# Minibinder designs against probable nicotinate-nucleotide adenylyltransferase

Target sequence: MPVPFPSPSPSTPGCGRRLGLFGGSFDPIHKGHLAAARAAQEAFGLDRVVFVPAARPPHKPDLELAPEADRLEMVRLAVASEPSWSVCDLEFDRPGPSYTMDTVEQLRARAGEDEEASIWLLIGADNLPGLVGWHRVEELLEAVRPIVIRRAGEDHELPPELEQGLSTGVLERLREGVLSLPPAPGRSTDLRAALRAGDRAPEDLPEAVGEYIRQRGLYGGL

Starting binder sequence: MELTNEEKLDLTFEKLKEELGEERFKEKMEDLYDSGYLNQGRYYFYQMSVDEQVEFLKKIFGKR

Here is the predicted structure of the unmutated complex.
């Protein structure tokens, strides 16, 4: 496999730009998310990373979760010191289902035809078993370069379902994009549980995010 | 009449809650929410029947 950080040609400004697209619930965003974005950025030479907080699912679970506006603000706070990272609220503005391919199309439209950035989509490896059924998945994975984020201890092999449901070319793009992370701190579920239990400053929260959570009283943060 | 995605999820969650109990169901639901499987961009899940959704989610929960 070629080195994931090819030397870019310097002859044309913006030519060959690599834009990372990192979707997630971010409820809350935590240091593990930031570490994943950094690792992907370094491994694949991403010039920018756009964080895209997911719209609400169609079912509202009986859980204390942060409102969309607070999730967006927490992501903004978490990435504020990183000039190459930004936050996109496209999925909050769309009526109905929020498909990943629609997000990609909207981001290309916003960037304009003049900025032929290649889009690199960060996908958690835990989402691979269902990937064949994603809306317009073949089209999506031809339109973007996938980065498959594999956490420590996760399986080295692509799920067998993918070999039966995806074209050979798309499978090769997935294999080329596998990135195995070192152990990284933080899971949103654990952080929400710690906050409900009264933990004043969970270590895995970025400082500004933790302050925002306390100020807003999110997740039952007493 | 066809069930909406929300109606299917309600039935699926009722069945999972009966099988797992309230506290385990809540714990697993937080993991499910964070994983993104409920995002409608994951079309495959919403094409499953209620029984298929229950069995799929039990598999996912067992990996965690």
């Amino acid at each position: 496999m070629p080195v994931p950080f090819p030397s870019p040609s310097p002859s044309t400004p913006g030519c060959g730009r690599r834009l990372g697209l990192f979707g997630g619930s971010f409820d809350p965003i935590h240091k593990g998310h930031l570490a994943a974005a950094r690792a992907a950025q370094e491994a694949f030479g991403l010039d920018r990373v756009v964080f895209v907080p997911a719209a609400r699912p169609p079912h509202k679970p009986d859980l204390e979760l942060a409102p969309e506006a607070d999730r967006l603000e927490m992501v903004r706070l978490a990435v504020a010191s990183e000039p190459s990272w930004s936050v996109c609220d496209l999925e909050f503005d769309r009526p109905g289902p929020s498909y990943t391919m629609d997000t990609v199309e909207q981001l290309r439209a916003r960037a304009g035809e003049d900025e032929e950035a290649s889009i690199w989509l960060l996908i958690g490896a835990d989402n691979l078993p269902g990937l064949v059924g994603w809306h317009r998945v073949e089209e999506l994975l031809e339109a973007v370069r996938p980065i498959v984020i594999r956490r420590a201890g996760e399986d080295h092999e692509l799920p067998p379902e993918l070999e039966q449901g995806l074209s050979t070319g798309v499978l090769e793009r997935l294999r080329e994009g596998v990135l195995s992370l070192p152990p990284a701190p933080g899971r949103s579920t654990d952080l929400r549980a710690a906050l409900r239990a009264g933990d004043r400053a969970p270590e895995d929260l970025p400082e500004a995010v933790g302050e925002y959570i306390r100020q807003r009283g999110l997740y039952g943060g007493l | 009449m066809e069930l909406t995605n929300e109606e299917k999820l309600d039935l699926t969650f009722e069945k999972l809650k009966e099988e797992l109990g309230e506290e385990r169901f809540k714990e697993k639901m937080e993991d499910l929410y964070d994983s993104g499987y409920l995002n409608q961009g994951r079309y495959y899940f919403y094409q499953m029947s209620v029984d298929e959704q229950v069995e799929f989610l039990k598999k996912i929960f067992g990996k965690r």

All structures and effects reported here were computed, not measured.

## Design 1: F13Y + R42Q + Y46E

If F13Y + R42Q + Y46E were made, binding would probably improve. Binder position 13, in helix 1, moved from target His59 to Pro61. In helix 3, binder Gln42 packed against target Pro58 and Pro97, where Arg42 had made no stable contact, while position 46 had none before or after. Neutral glutamine may have suited the prolines better, but no substitution was isolated. This design became the parent.

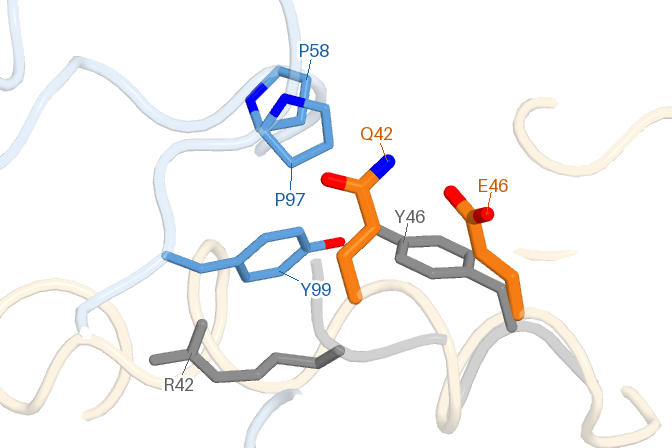
R42Q and Y46E near target Pro58, Pro97 and Tyr99, with the old binder overlaid on the new pose (old side chains gray, new orange, target residues blue). Each close-up shows one of several predicted models, with close polar atoms joined by dashes; the text counts only contacts that most of the models share.

## Design 2: Q40K

Once Q40K was adopted, predicted binding loosened. Binder Gln40, in helix 3, had packed against target Tyr99, Thr100 and Trp134 and hydrogen-bonded to Thr100 and the His135 backbone. The variant could not be placed reliably. Lysine's charged tip probably could not replace an amide that both donates and accepts hydrogen bonds.

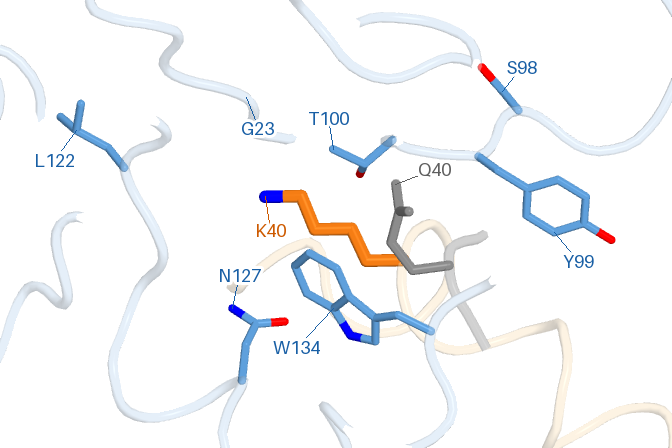
Q40K with target Tyr99, Thr100 and Trp134.

## Design 3: Y33T

With Y33T in place, the binder was predicted to fall far below the parent, and its position became uncertain. Binder Tyr33, in helix 2, had lain against target Ser25, Asp27, Pro57 and Leu65, hydrogen-bonding to Asp27. Threonine was presumably too short to fill that space or reach the carboxylate.

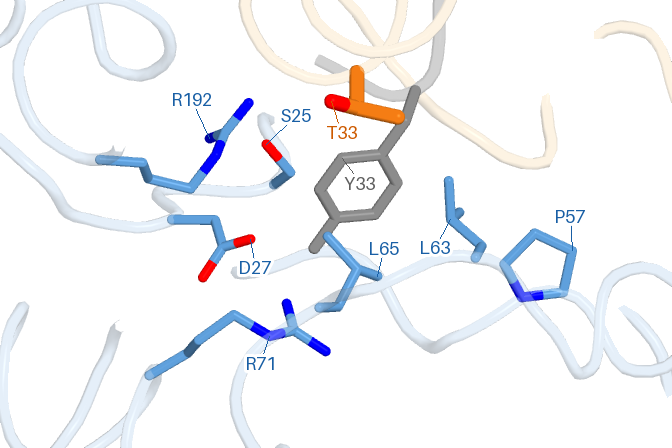
Y33T with target Ser25, Asp27, Pro57 and Leu65.

## Design 4: Y13F + G36L + K59D

Y13F + G36L + K59D severely compromised predicted affinity. In the parent, Tyr13 had packed on target Pro61, loop residue Gly36 had grazed target Asn127, and Lys59 had formed a salt bridge with target Glu161. Charge reversal or a crowded loop could have been responsible, but no dependable model of the complex emerged.

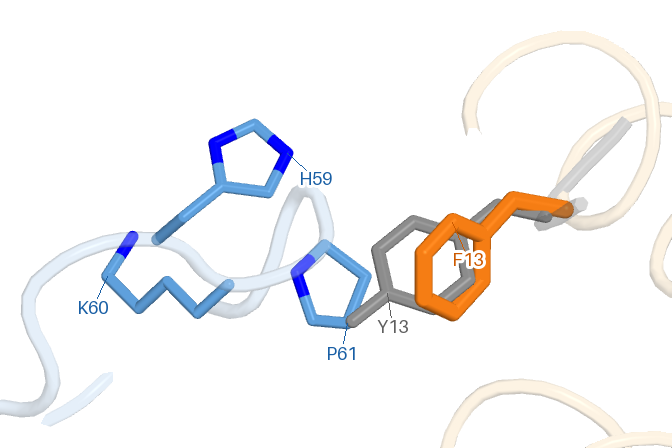
Y13F near target His59, Lys60 and Pro61, with the variant overlaid on the earlier pose.

## Design 5: M29T + Q42W + K63Q

If M29T + Q42W + K63Q were made, binding would probably suffer. Binder Met29 had contacted target Pro61 and Leu63, binder Gln42 target Pro58 and Pro97, and binder Lys63 target Pro129. Shortening the methionine or adding a bulky indole may have spoiled this packing, although the new binding mode was too uncertain to tell.

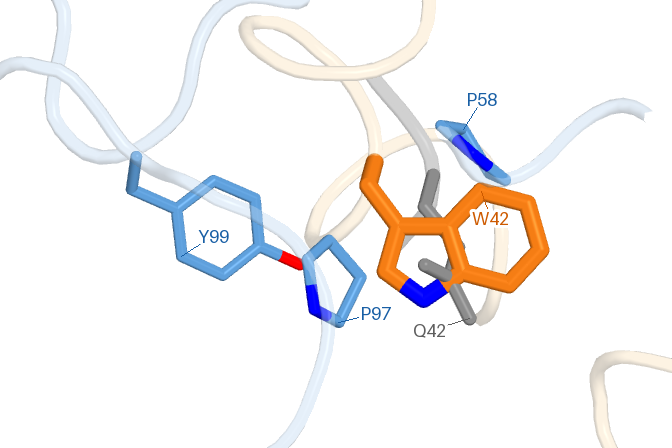
Q42W with target Pro58, Pro97 and Tyr99.

## Design 6: E30Q + Y37N + Q40I

Once E30Q + Y37N + Q40I was adopted, the modelled binder held more loosely and shifted position. Binder Gln30 lacked the glutamate's salt bridges to target Arg192 and Arg196. Binder Asn37 only brushed target Asn127, whereas tyrosine had packed on target Gly130 and Trp134. Binder Ile40, with no polar side-chain group, kept none of the glutamine's contacts. The individual costs could not be separated.

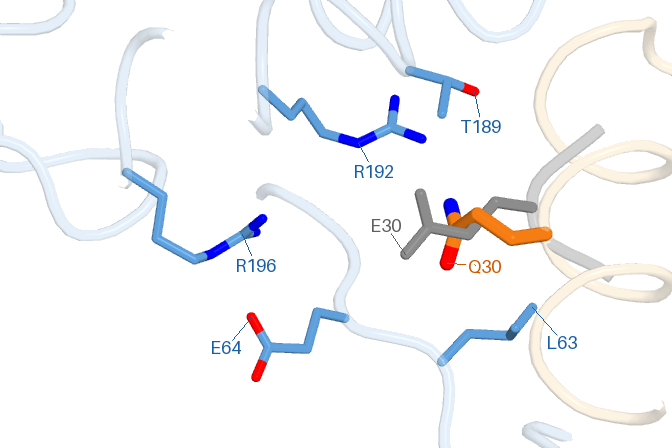
E30Q with target Leu63, Thr189, Arg192 and Arg196.

## Design 7: Q40F

With Q40F in place, the binder was expected to underperform the parent, and it had no well-defined placement. Phenylalanine offered a ring for packing but could not reproduce glutamine's side-chain hydrogen bonding to target Thr100. Together with the lysine and isoleucine results, this suggested a site suited to a neutral amide.

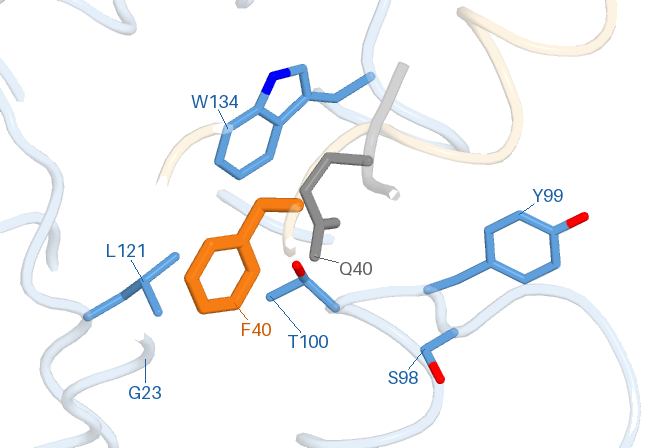
Q40F with target Tyr99, Thr100 and Trp134.

## Design 8: G41L

G41L boosted predicted affinity. Binder Gly41, in helix 3, had scarcely reached target Gly133, whereas leucine packed against it. Leucine likely covered backbone left exposed by the target glycine and may also have steadied the helix. Elsewhere, binder Tyr33 and Asp34 gained backbone hydrogen bonds to target Ser25, while binder Glu30 lost its salt bridge to target Arg196. This design became the parent.

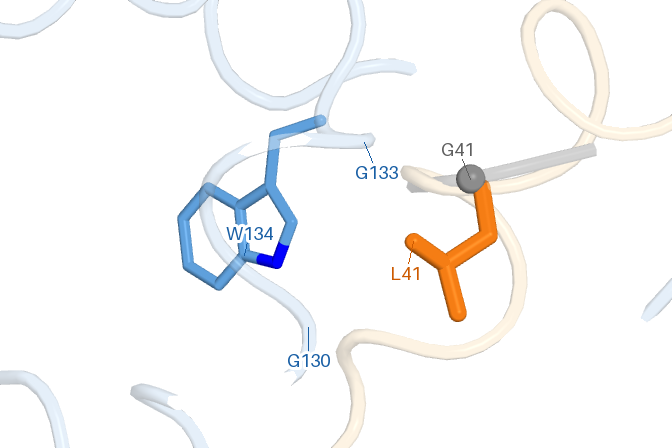
G41L with target Gly130, Gly133 and Trp134.

## Design 9: K63S

If K63S were made, binding would probably stay about the same. Binder Lys63, at the end of helix 4, had no persistent target contact in this parent. Serine packed on target Pro129, apparently adding too little to matter, and was not kept.

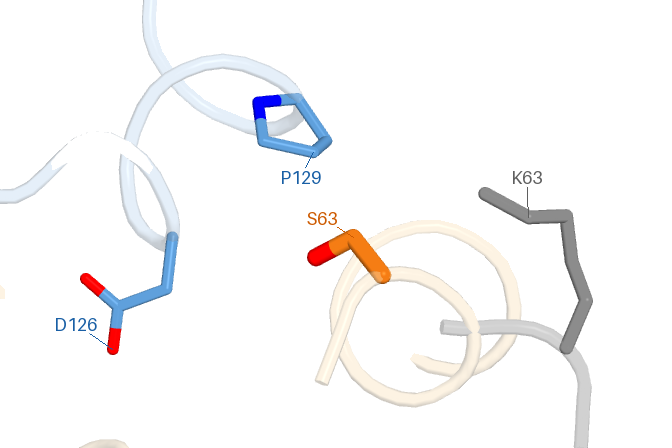
K63S near target Asp126 and Pro129, with the old binder overlaid on the new pose.

## Design 10: F25M + Y33F + Y37F

Once F25M + Y33F + Y37F was adopted, computed binding weakened. Binder Met25 lost the phenylalanine's contact with target Pro61. Binder Phe33 still packed on target Pro57 but no longer hydrogen-bonded to target Asp27, and binder Phe37 gave up the bond to the target Leu122 backbone. The missing hydroxyls were plausible causes, though neither was tested alone.

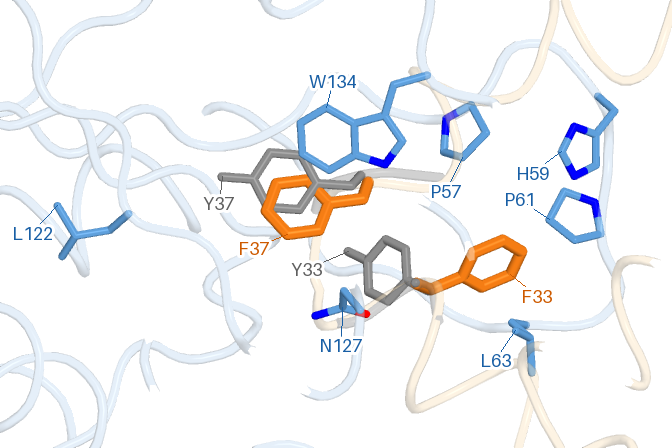
Y33F and Y37F with target Pro57, Leu63, Leu122, Asn127 and Trp134.

## Design 11: D34E + Y37F + N39Q

With D34E + Y37F + N39Q in place, the modelled binder appeared to trail the parent. Binder Glu34 kept a hydrogen bond to target Thr189 but lost aspartate's salt bridge to target Arg192 and backbone bond to target Ser25. Binder Phe37 retained only its packing on target Trp134, and binder Gln39 lost asparagine's bond to the target Ala55 backbone. Lengthening positions 34 and 39 may have misplaced their polar groups.

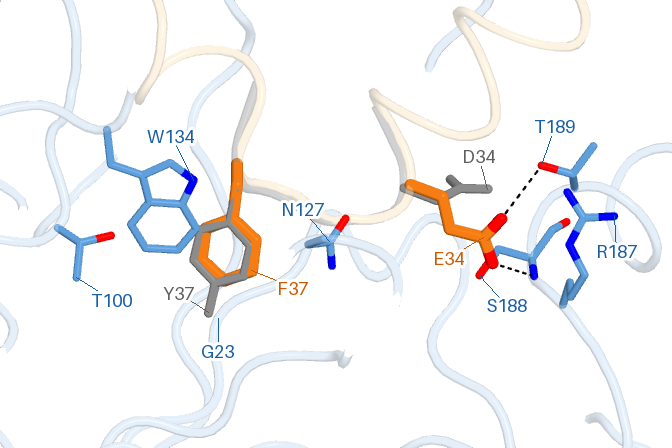
D34E and Y37F with target Asn127, Trp134, Ser188 and Thr189.

## Design 12: Y44H

Y44H left predicted affinity essentially unchanged. Binder Tyr44, in helix 3, had packed on target Gly133, while the smaller histidine only skimmed target Gly133 through Arg136. That packing seemed dispensable, and the parent was retained.

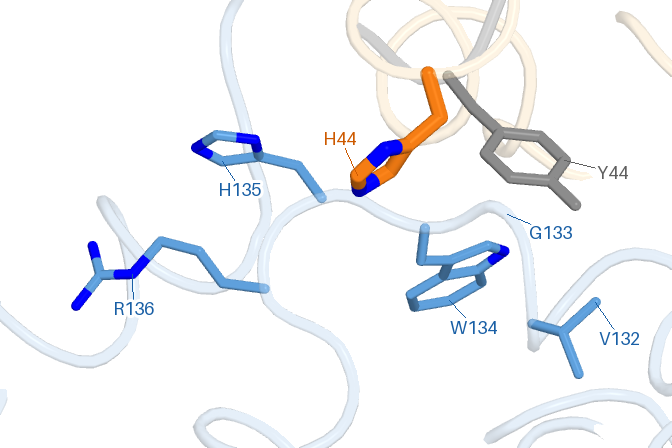
Y44H with target Gly133, Trp134, His135 and Arg136.

## Design 13: Y37S

If Y37S were made, binding would probably strengthen. Binder Tyr37, in helix 3, had packed on target Asn127 and Trp134 and bonded to the target Leu122 backbone. Serine instead hydrogen-bonded to both Asn127 and Trp134. Elsewhere, binder Tyr33 gained a bond to target Arg71, and binder Asn39 packed on target Pro57. A compact hydroxyl may have fitted better than a ring, while asparagine and phenylalanine had appeared only alongside other substitutions. This design became the parent.

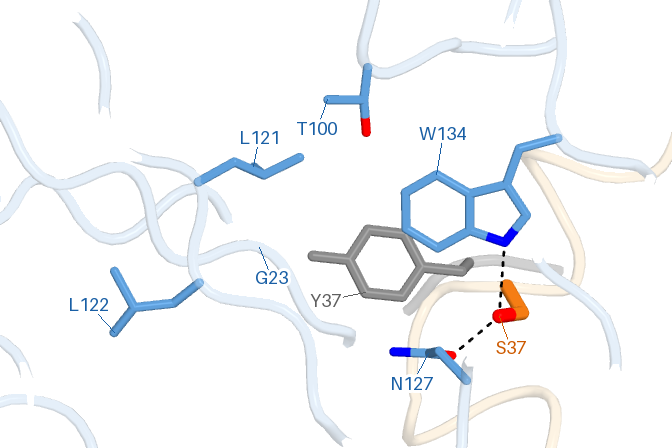
Y37S with target Leu122, Asn127 and Trp134.

## Design 14: F56M

Once F56M was adopted, the binder was predicted to hold less tightly. Binder Phe56, in helix 4, had rested on target Gly130, which methionine hardly reached, and binder Ser37 lost its bond to target Trp134. A flat, rigid ring probably covered the glycine better than a flexible chain.

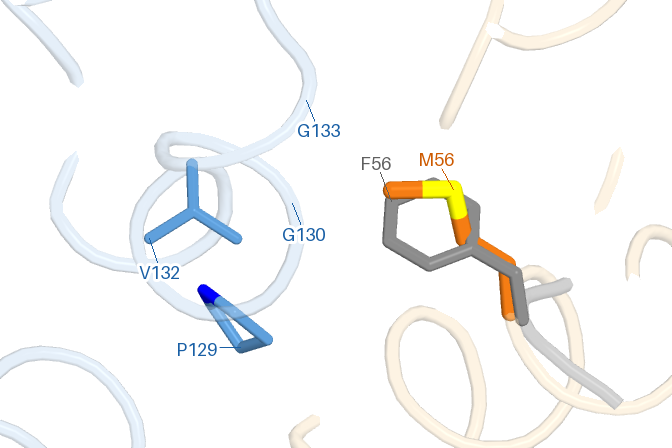
F56M with target Pro129, Gly130 and Gly133.

## Design 15: E6L + D34V + N39H

With E6L + D34V + N39H in place, predicted binding fell far short of the parent's. Binder Leu6 still packed on target His59 but lost the backbone hydrogen bond. Binder His39 traded asparagine's bond to target Ala55 for bonds to target Glu91 and Ser98. Binder Val34 lost aspartate's polar links to target Ser25, Thr189 and Arg192, a likely but unisolated contributor.

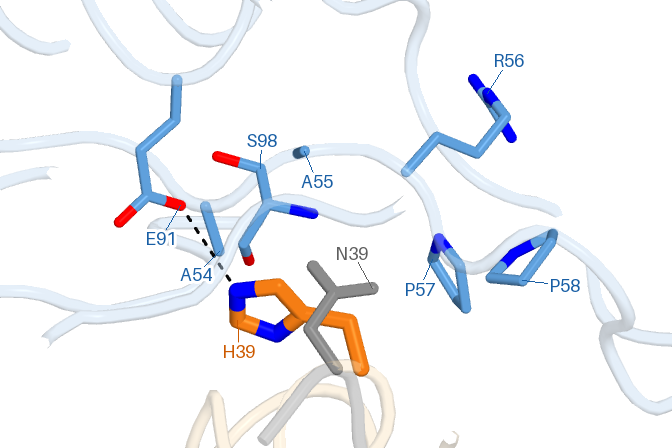
N39H with target Ala54, Ala55, Glu91 and Ser98.

## Design 16: E30G

E30G largely spared predicted affinity. Binder Glu30, in helix 2, had packed on target Leu63 and Thr189 and paired with target Arg192. Glycine made only glancing contact, and binder Tyr33 lost its bond to target Arg71. These interactions were apparently expendable, perhaps because binder Asp34 also engaged Arg192. The substitution was not kept.

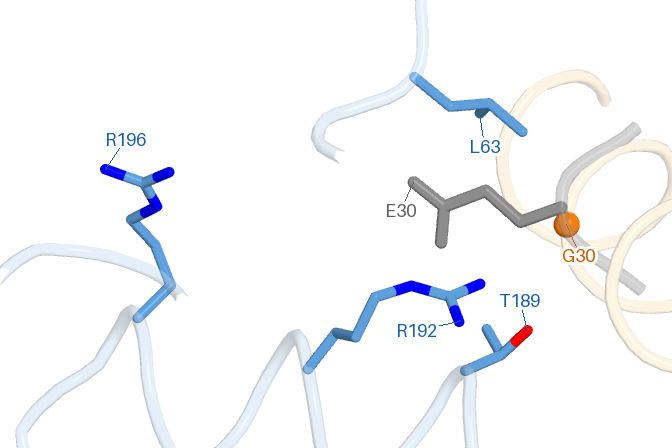
E30G with target Leu63, Thr189 and Arg192.

## Design 17: E27P + Q42Y + F56N

If E27P + Q42Y + F56N were made, binding would probably be greatly weakened. Binder Pro27 lost the glutamate's salt bridge to target Arg187 and may have distorted helix 2. Binder Tyr42 preserved packing on target Pro58 and Pro97. Binder Asn56 left target Gly130, echoing the methionine result, though the substitutions could not be judged separately.

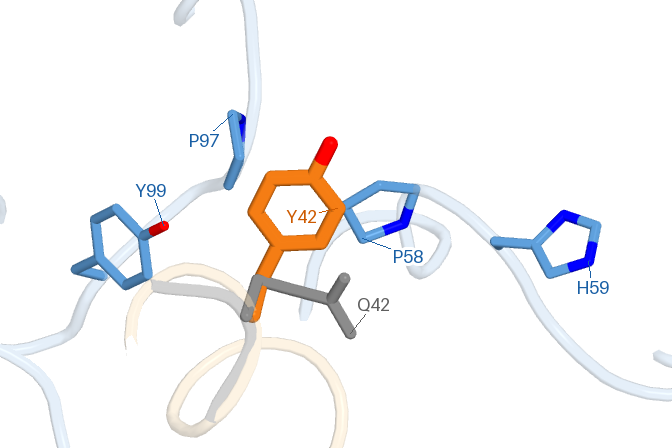
Q42Y with target Pro58, His59, Pro97 and Tyr99.

## What the predictions favored

Design 13 was the best overall, carrying F13Y + Y37S + G41L + R42Q + Y46E. It was predicted to bind far better than the starting binder, with a confidently modelled interface.

Final binder sequence: MELTNEEKLDLTYEKLKEELGEERFKEKMEDLYDSGSLNQLQYYFEQMSVDEQVEFLKKIFGKR

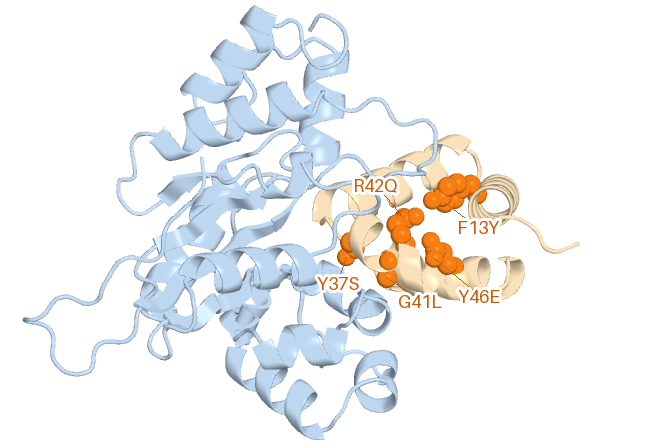
The final complex, with the target pale blue, the binder pale orange and side chains that differ from the start as orange spheres.

The predictions favored a binder anchored through helices 2 and 3. Single substitutions supported a large aromatic at binder position 33, ideally tyrosine bonding to target Asp27, and glutamine at 40 against target Thr100. They also supported serine at 37 for target Asn127 and Trp134, leucine at 41 over target Gly133, and phenylalanine at 56 over target Gly130.

Combined substitutions gave weaker support for binder Asp34 beside target Thr189 and Arg192, binder Asn39 at the target Ala55 backbone, and binder Tyr13 and Gln42 against the target's prolines. Binder positions 30, 44 and 63 each tolerated the one substitution tested alone.

The predictions argued against shrinking position 33, putting charged or hydrophobic side chains at 40, removing the ring at 56 and, more tentatively, altering the length or charge of position 34.